# Interface mutations in an antibody Fv designed against holo-ACP synthase

The starting design is an antibody Fv modelled against several helices and adjoining loops of holo-ACP synthase from *Faecalibaculum rodentium*. All structures and changes in binding described here are computed, not measured.

Target: MIEGTGCDLVRISRIDRYLDQLETRILSQADRRLAAGFSRKRRLEFAAGRFALKESLVKAFHGTRTAGSFLIETGESGQPVVVGERLRISCSVSHDGEYAMAWVVVES

Starting design: VH: EVQLVESGGGLVQPGGSLRLSCAASGFNVRDYEMHWVRQAPGKGLEWVASIYVELGMPYYADSVKGRFTISADTSKNTAYLQMNSLRAEDTAVYYCARSLSDNDDSLAYWGQGTLVTVSS VL: DIQMTQSPSSLSASVGDRVTITCRASQSIGNNLAWYQQKPGKAPKLLIYSASSLQSGVPSRFSGSRSGTDFTLTISSLQPEDFATYYCQQGFSYPLTFGQGTKVEIK

In silico complex, binder last:
Amino acid sequence: MIEGTGCDLVRISRIDRYLDQLETRILSQADRRLAAGFSRKRRLEFAAGRFALKESLVKAFHGTRTAGSFLIETGESGQPVVVGERLRISCSVSHDGEYAMAWVVVES
Amino acid sequence: EVQLVESGGGLVQPGGSLRLSCAASGFNVRDYEMHWVRQAPGKGLEWVASIYVELGMPYYADSVKGRFTISADTSKNTAYLQMNSLRAEDTAVYYCARSLSDNDDSLAYWGQGTLVTVSS
Amino acid sequence: DIQMTQSPSSLSASVGDRVTITCRASQSIGNNLAWYQQKPGKAPKLLIYSASSLQSGVPSRFSGSRSGTDFTLTISSLQPEDFATYYCQQGFSYPLTFGQGTKVEIK
């Protein structure tokens, strides 16, 4: 049974001047180390995707969960993985130069 | 340096209203969750309200739903708590707090508190 | 709603003692647990976040640990400035909830 869904669209240019602060705010330590090796364009896309994913998760749980309660890791293929949840969470992030988007499906 | 300064507390009659302000410096309120926590005289801490400012999503304790409104004005870098239909049990010191980060909702920074007294 | 059951409600101790305060969550909260210190007339101060991470500026005699839904704050050697009230708080879900507090007093 689907318990919730969420999606979010982030204009990447919106975060450009705030990239360092956003990375500190939303990325795990491991993901910040990963992003440190990226070009600035790749950093922007990565951070915007994680921001969109956090916002999508908050929406998918109907505002009952804090944003900080979600643990997001980077999988072996570079995909985002939400870990430590008793419900099944499927998510995806995509970007196209100007926007990043994320969506989430939460299932019981 | 992160600082939070509450204001707007005072003495008010039951049924009255007050608006508390939390002026923030050293960070942008847009980037964090902002919180109000209260403490009645001689009692423990009670969470009152939170706002996830970027999404504009407020959250309230059941004891204040429908009476209190949390908000933020990013242009003034200030969070607010509008308190309506005040009751004697709302008497407390009200603290403003900021979360540590999006990765941790611990209340890392606190203001000094502002006293609200609801009495006839 | 997630209940945070804190114990003991008060304790008396001497300078140099090892002090342990516990907090139990009514359901799983992962590591979303914070510990605060509050002195009379002052705002609470964050000591521990993420169950076991020490906040900047907090002395290393403070530590936190987790076993399932049981959380522990430990002061390895109590100092005169540590006489205060301590609170745990879960940050997993709304409503955010605090334990009822533990007052640490001088013996």

Antibody residues are marked HC (heavy chain) or LC (light chain) and numbered sequentially along each chain; unmarked residues belong to the target. HC D31 and HC D102 form salt bridges with R25, HC E54 pairs with R14, and HC Y52, HC L55 and HC M57 gather around V58. The third light-chain loop runs along T64, R65 and T66, making backbone hydrogen bonds. Each step is compared with the parent sequence, the best design up to that point.

## Step 1: HC E33D, HC E54L, HC S101P, LC Y94W

HC E33 grazes A67 and HC S101 grazes R25. HC E54 contacts R14 and F51 but lies near the like-charged E55, while LC Y94 lines T64–T66. The variant is a better predicted binder and becomes the parent sequence.

The pose shifts, and HC D33 takes over the R25 salt bridge from HC D31. HC L54 rests against Y18, HC P101 meets T24, and LC W94 keeps the backbone bond to T64. The relocated ion pair and less repulsion from E55 may help, although no mutation is tested alone.

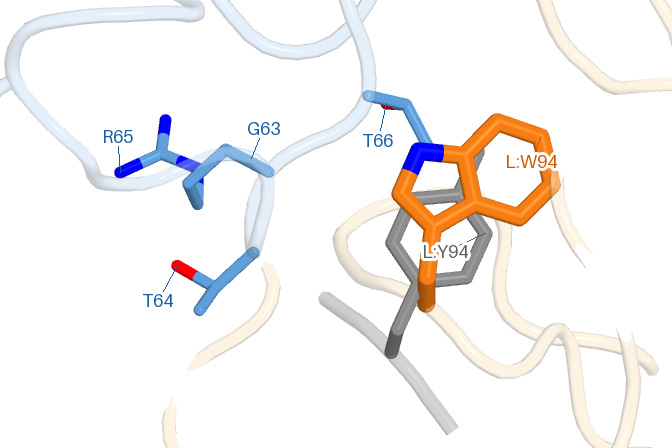
LC Y94W beside G63–T66, with the old side chain gray, the new one orange and target residues blue. Throughout, dashed lines are the polar contacts of just the one model drawn; the discussion ignores those that don't recur across predictions.

## Step 2: HC D102L, LC N32Y

In the parent sequence, HC D102 now pairs with the target's R32, and LC N32 lies against S69. Replacing both gives a poorer predicted binder.

LC Y32 adds a hydrogen bond to the S69 backbone, but HC L102 only brushes R25. The lost salt bridge is the likelier cost.

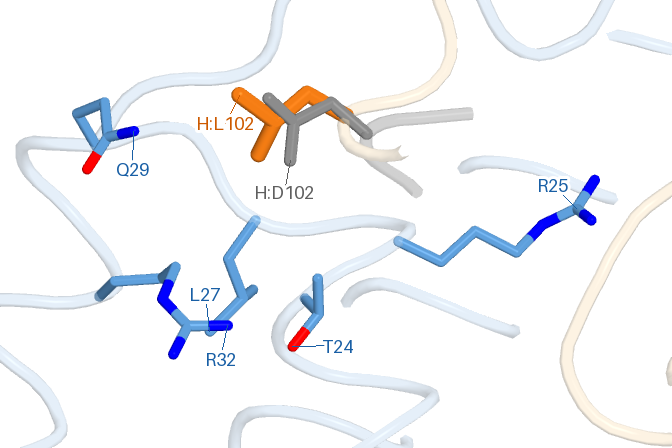
HC D102L near the target's T24, R25 and R32.

## Step 3: HC D33L, LC N32Y

HC D33 holds the salt bridge to R25, and LC N32 touches S69. This variant is a far poorer predicted binder.

LC Y32 contacts G68 and again bonds to S69, whereas HC L33 hardly reaches R25. Leucine is close to aspartate in size but cannot balance an arginine's charge, which probably explains the decline.

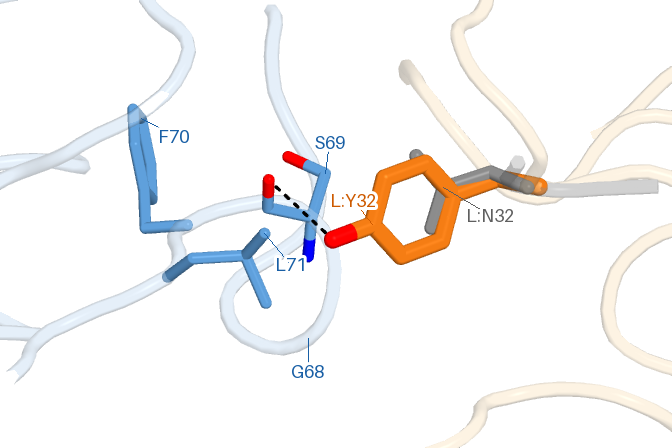
LC N32Y beside G68, S69, F70 and L71.

## Step 4: HC P101S, LC W94L

HC P101 sits against T24; LC W94 covers T66 and bonds to the T64 backbone. A far poorer predicted binder results.

No reliable pose emerges, so the new contacts are unknown. Losing proline's rigidity, tryptophan's broad surface or both could be responsible.

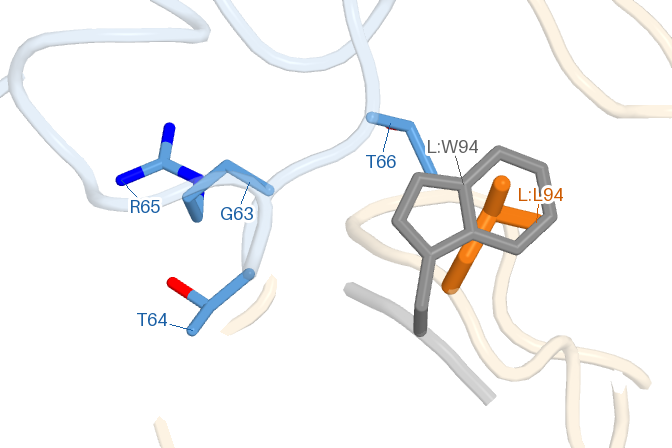
LC W94L near G63–T66, overlaid on the parent pose.

## Step 5: HC N103M, LC N32Y, LC F92E, LC S93E

HC N103 bonds to the R25 backbone and touches A67. LC F92 lies against R65 and S69 and makes backbone bonds to T66 and S69. LC N32 also meets S69, and LC S93 skims T64–T66. Together, the mutations make a much poorer predicted binder.

The complex cannot be placed with confidence. Removing an aromatic ring and adding adjacent negative charges may unsettle the light-chain loop, but this is conjecture.

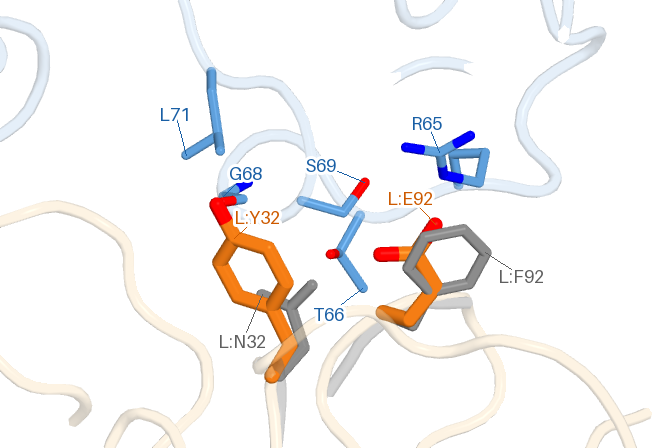
LC F92E and LC N32Y near R65, T66 and S69, overlaid on the parent pose.

## Step 6: HC D31W, LC L96Y

HC D31 rests on Q21, and LC L96 just reaches T66. With these aromatic replacements, the Fv is a poorer predicted binder.

HC W31 contacts Y18 and Q21 and bonds to R25 through its backbone, while LC Y96 presses against T66. These added contacts do not explain the loss.

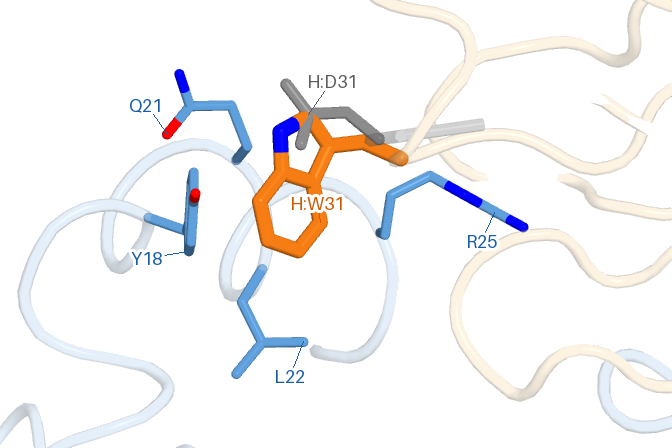
HC D31W among Y18, Q21, L22 and R25.

## Step 7: HC D33Y, HC Y52R, HC N103L, LC L96A

HC D33 and HC N103 both engage R25, whereas HC Y52 and LC L96 make only glancing contacts around T66. The combination is a poorer predicted binder.

In a shifted pose, HC R52 pairs with E55 but approaches the positive R14. HC L103 meets I26, HC Y33 grazes E55 and V58, and LC A96 has no stable contact. The new ion pair apparently fails to offset the lost one and the lost packing on Y18 and Q21.

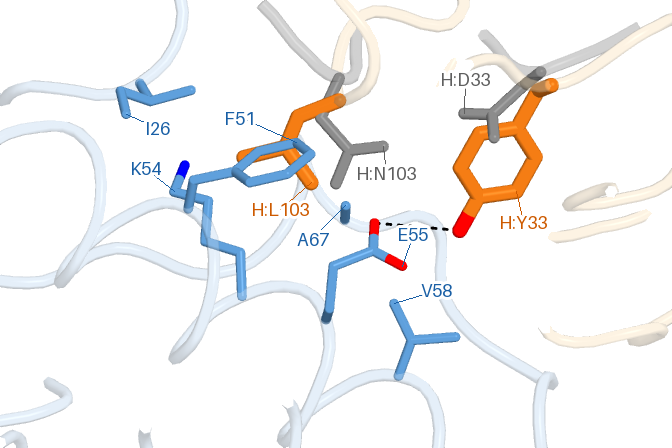
HC N103L and HC D33Y near I26, E55 and V58, with the parent overlaid on the new pose.

## Step 8: HC D33L, HC Y59L

HC D33 pairs with R25, while HC Y59 lightly touches V58 and G63. The double mutant is a far poorer predicted binder.

HC L33 scarcely contacts R25, and HC L59 makes no lasting contact. HC D31 gains a backbone bond to R25, seemingly a poor substitute. Shared with step 3, the loss of HC D33 is the probable cause.

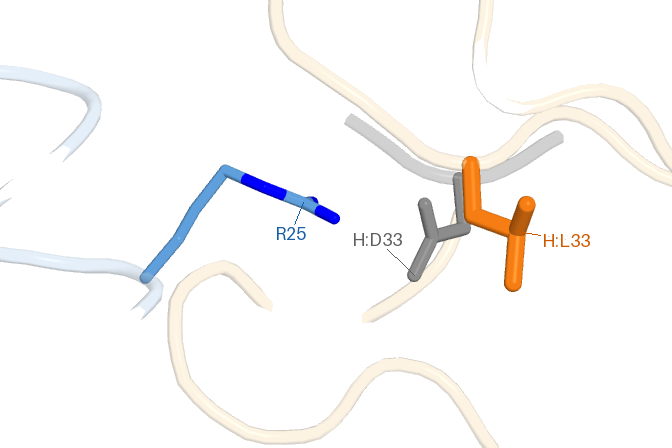
HC D33L beside R25.

## Step 9: HC L55F, HC N103G

The parent sequence is still that of step 1, where HC L55 lies on F51 and HC N103 contacts R25 and A67. These mutations yield a better predicted binder, and both are carried forward.

HC F55 reaches L22 and R25 as well as F51. HC G103 only skims R25 and G68, and LC N32 loses its packing on S69. The larger ring plausibly fills a partly hydrophobic patch, though glycine may also ease the loop's fit.

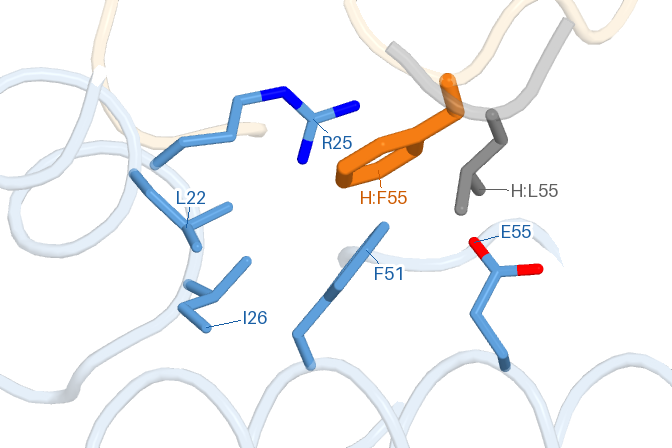
HC L55F among L22, R25, I26, F51 and E55.

## Step 10: HC Y52R, HC D105G

HC Y52 now rests on A67 and hydrogen-bonds to its backbone; HC D105 touches T66. The variant is a comparable predicted binder, and the parent sequence stays.

HC R52 pairs with E55, and HC G105 loses steady contact. The pose shifts, breaking the HC D33 salt bridge but bringing HC L100 onto R25 and HC L54 onto R14. Gains and losses appear to cancel.

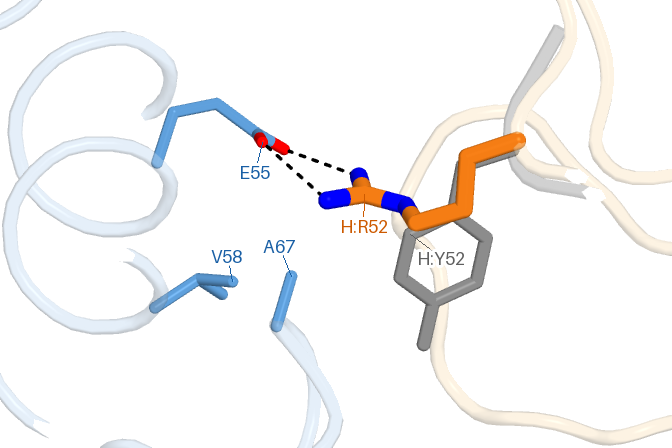
HC Y52R near E55, V58 and A67, with the parent overlaid on the new pose.

## Step 11: HC Y52V, HC G103Y

HC Y52 holds A67, and HC G103 sits at the edge of R25 and G68. Changing both produces a much poorer predicted binder.

HC V52 has no steady partner, while HC Y103 lies against G68. Valine cannot supply tyrosine's hydrogen bond, and a bulky ring replacing glycine may strain the loop.

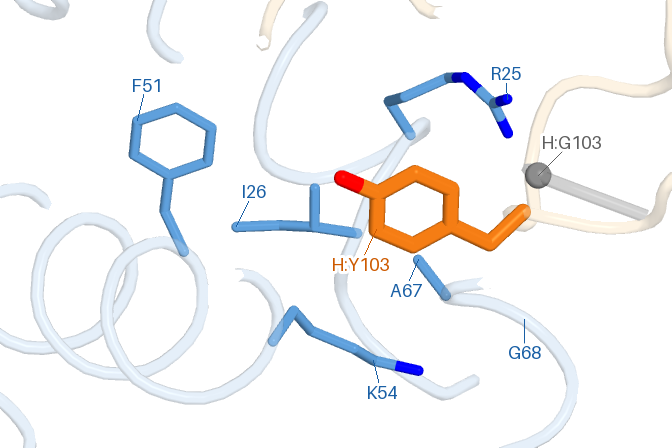
HC G103Y near R25, K54, A67 and G68.

## Step 12: HC Y52D, HC L54I, HC P101S, HC G103N

HC Y52 bonds to A67 and HC L54 contacts Y18, while HC P101 and HC G103 brush R25. The outcome is a poorer predicted binder.

HC D52 forms a salt bridge with R25, HC I54 meets F51, and HC N103 contacts I26 and the L27 backbone. HC S101 remains peripheral. These gains may not repay losing the A67 bond and the packing of HC D105 on T66.

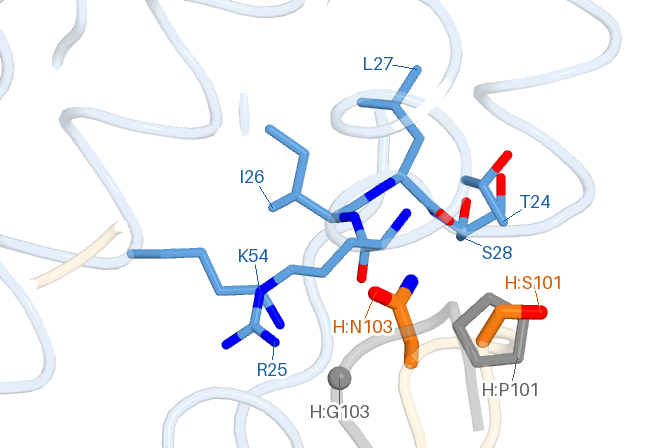
HC G103N and HC P101S near T24–S28, with the parent overlaid on the new pose.

## Step 13: LC N32Y, LC S93T

LC N32 now only grazes G68 and S69, as LC S93 does T64–T66. The variant is neither a better nor a poorer predicted binder and is not retained.

LC Y32 again bonds to the S69 backbone, and LC T93 stays marginal. The tyrosine thus looks roughly neutral, suggesting that its companion mutations drove the losses in steps 2, 3 and 5.

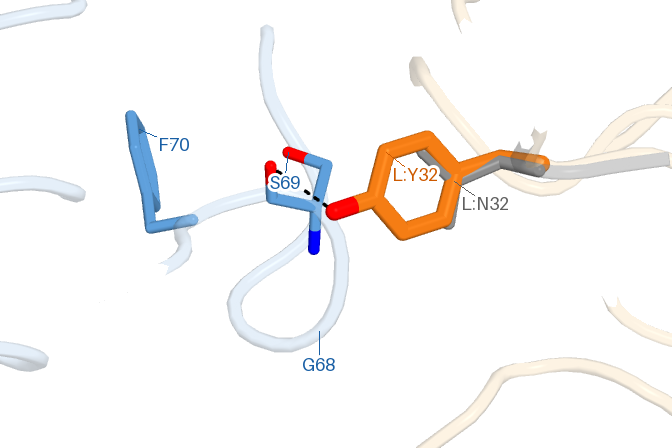
LC N32Y beside G68, S69 and F70.

## Step 14: HC R30E, HC D31L

HC R30 lies against Y18 and hydrogen-bonds to it, and HC D31 touches Q21. This pair gives a better predicted binder, which becomes the parent sequence.

HC E30 keeps a bond to Y18 and adds a salt bridge with R17, while HC L31 spans Y18 and Q21. Reversing the charge likely suits this arginine-rich surface, and leucine offers the tyrosine a nonpolar partner.

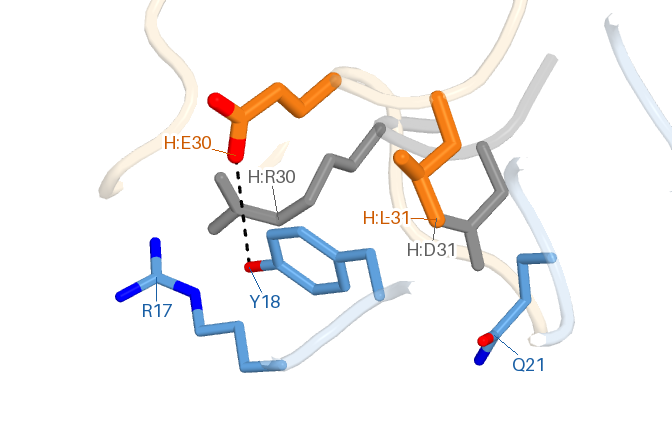
HC R30E and HC D31L beside R17, Y18 and Q21.

## Step 15: HC L31T, HC Y52H, HC G103Q, LC F92Y

HC L31 covers Y18 and Q21, HC Y52 bonds to A67, HC G103 skims R25 and G68, and LC F92 engages R65, T66 and S69. The mutant is a poorer predicted binder.

New hydrogen bonds join HC T31 to Q21, HC H52 to R25 and LC Y92 to R65, but HC Q103 finds no stable partner. Polar bonds must compete with water, and may not make up for the lost A67 bond and HC M57's lost packing on V58.

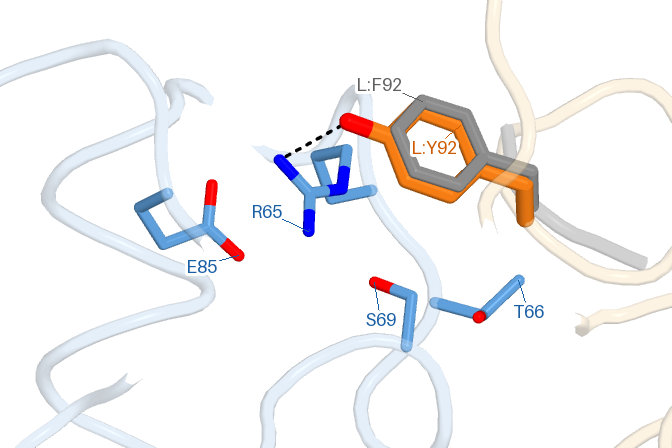
LC F92Y near R65, T66, S69 and E85.

## Final design and target preferences

The best design is that of step 14, a far better predicted binder than the start, with a confidently modelled interface. It carries HC R30E, HC D31L, HC E33D, HC E54L, HC L55F, HC S101P, HC N103G and LC Y94W.

Final design: VH: EVQLVESGGGLVQPGGSLRLSCAASGFNVELYDMHWVRQAPGKGLEWVASIYVLFGMPYYADSVKGRFTISADTSKNTAYLQMNSLRAEDTAVYYCARSLPDGDDSLAYWGQGTLVTVSS VL: DIQMTQSPSSLSASVGDRVTITCRASQSIGNNLAWYQQKPGKAPKLLIYSASSLQSGVPSRFSGSRSGTDFTLTISSLQPEDFATYYCQQGFSWPLTFGQGTKVEIK

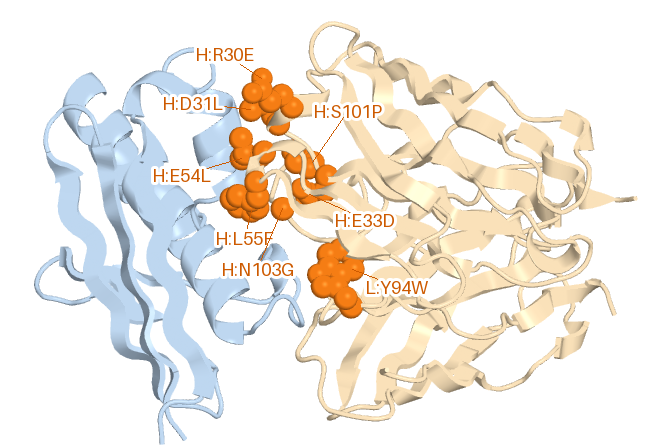
The final complex, with the target pale blue, the binder pale orange and side chains that differ from the start as orange spheres.

Because mutations always come in groups, preferences at single positions are inferred. The predictions favor acids facing the target's arginines: HC E30 at R17 and especially HC D33 at R25. They favor nonpolar side chains on the neighbouring surface, with HC L31 on Y18, HC L54 and HC F55 on F51, and HC M57 on V58. Along T64–S69, they favor the aromatic HC Y52, LC F92 and LC W94, supported by backbone hydrogen bonds.

The predictions disfavor leucine at HC 33 and shorter replacements for HC Y52. More tentatively, they argue against enlarging HC G103 or removing the rings at LC 92 and LC 94. Extra hydrogen bonds or bulk alone do not reliably improve predicted binding.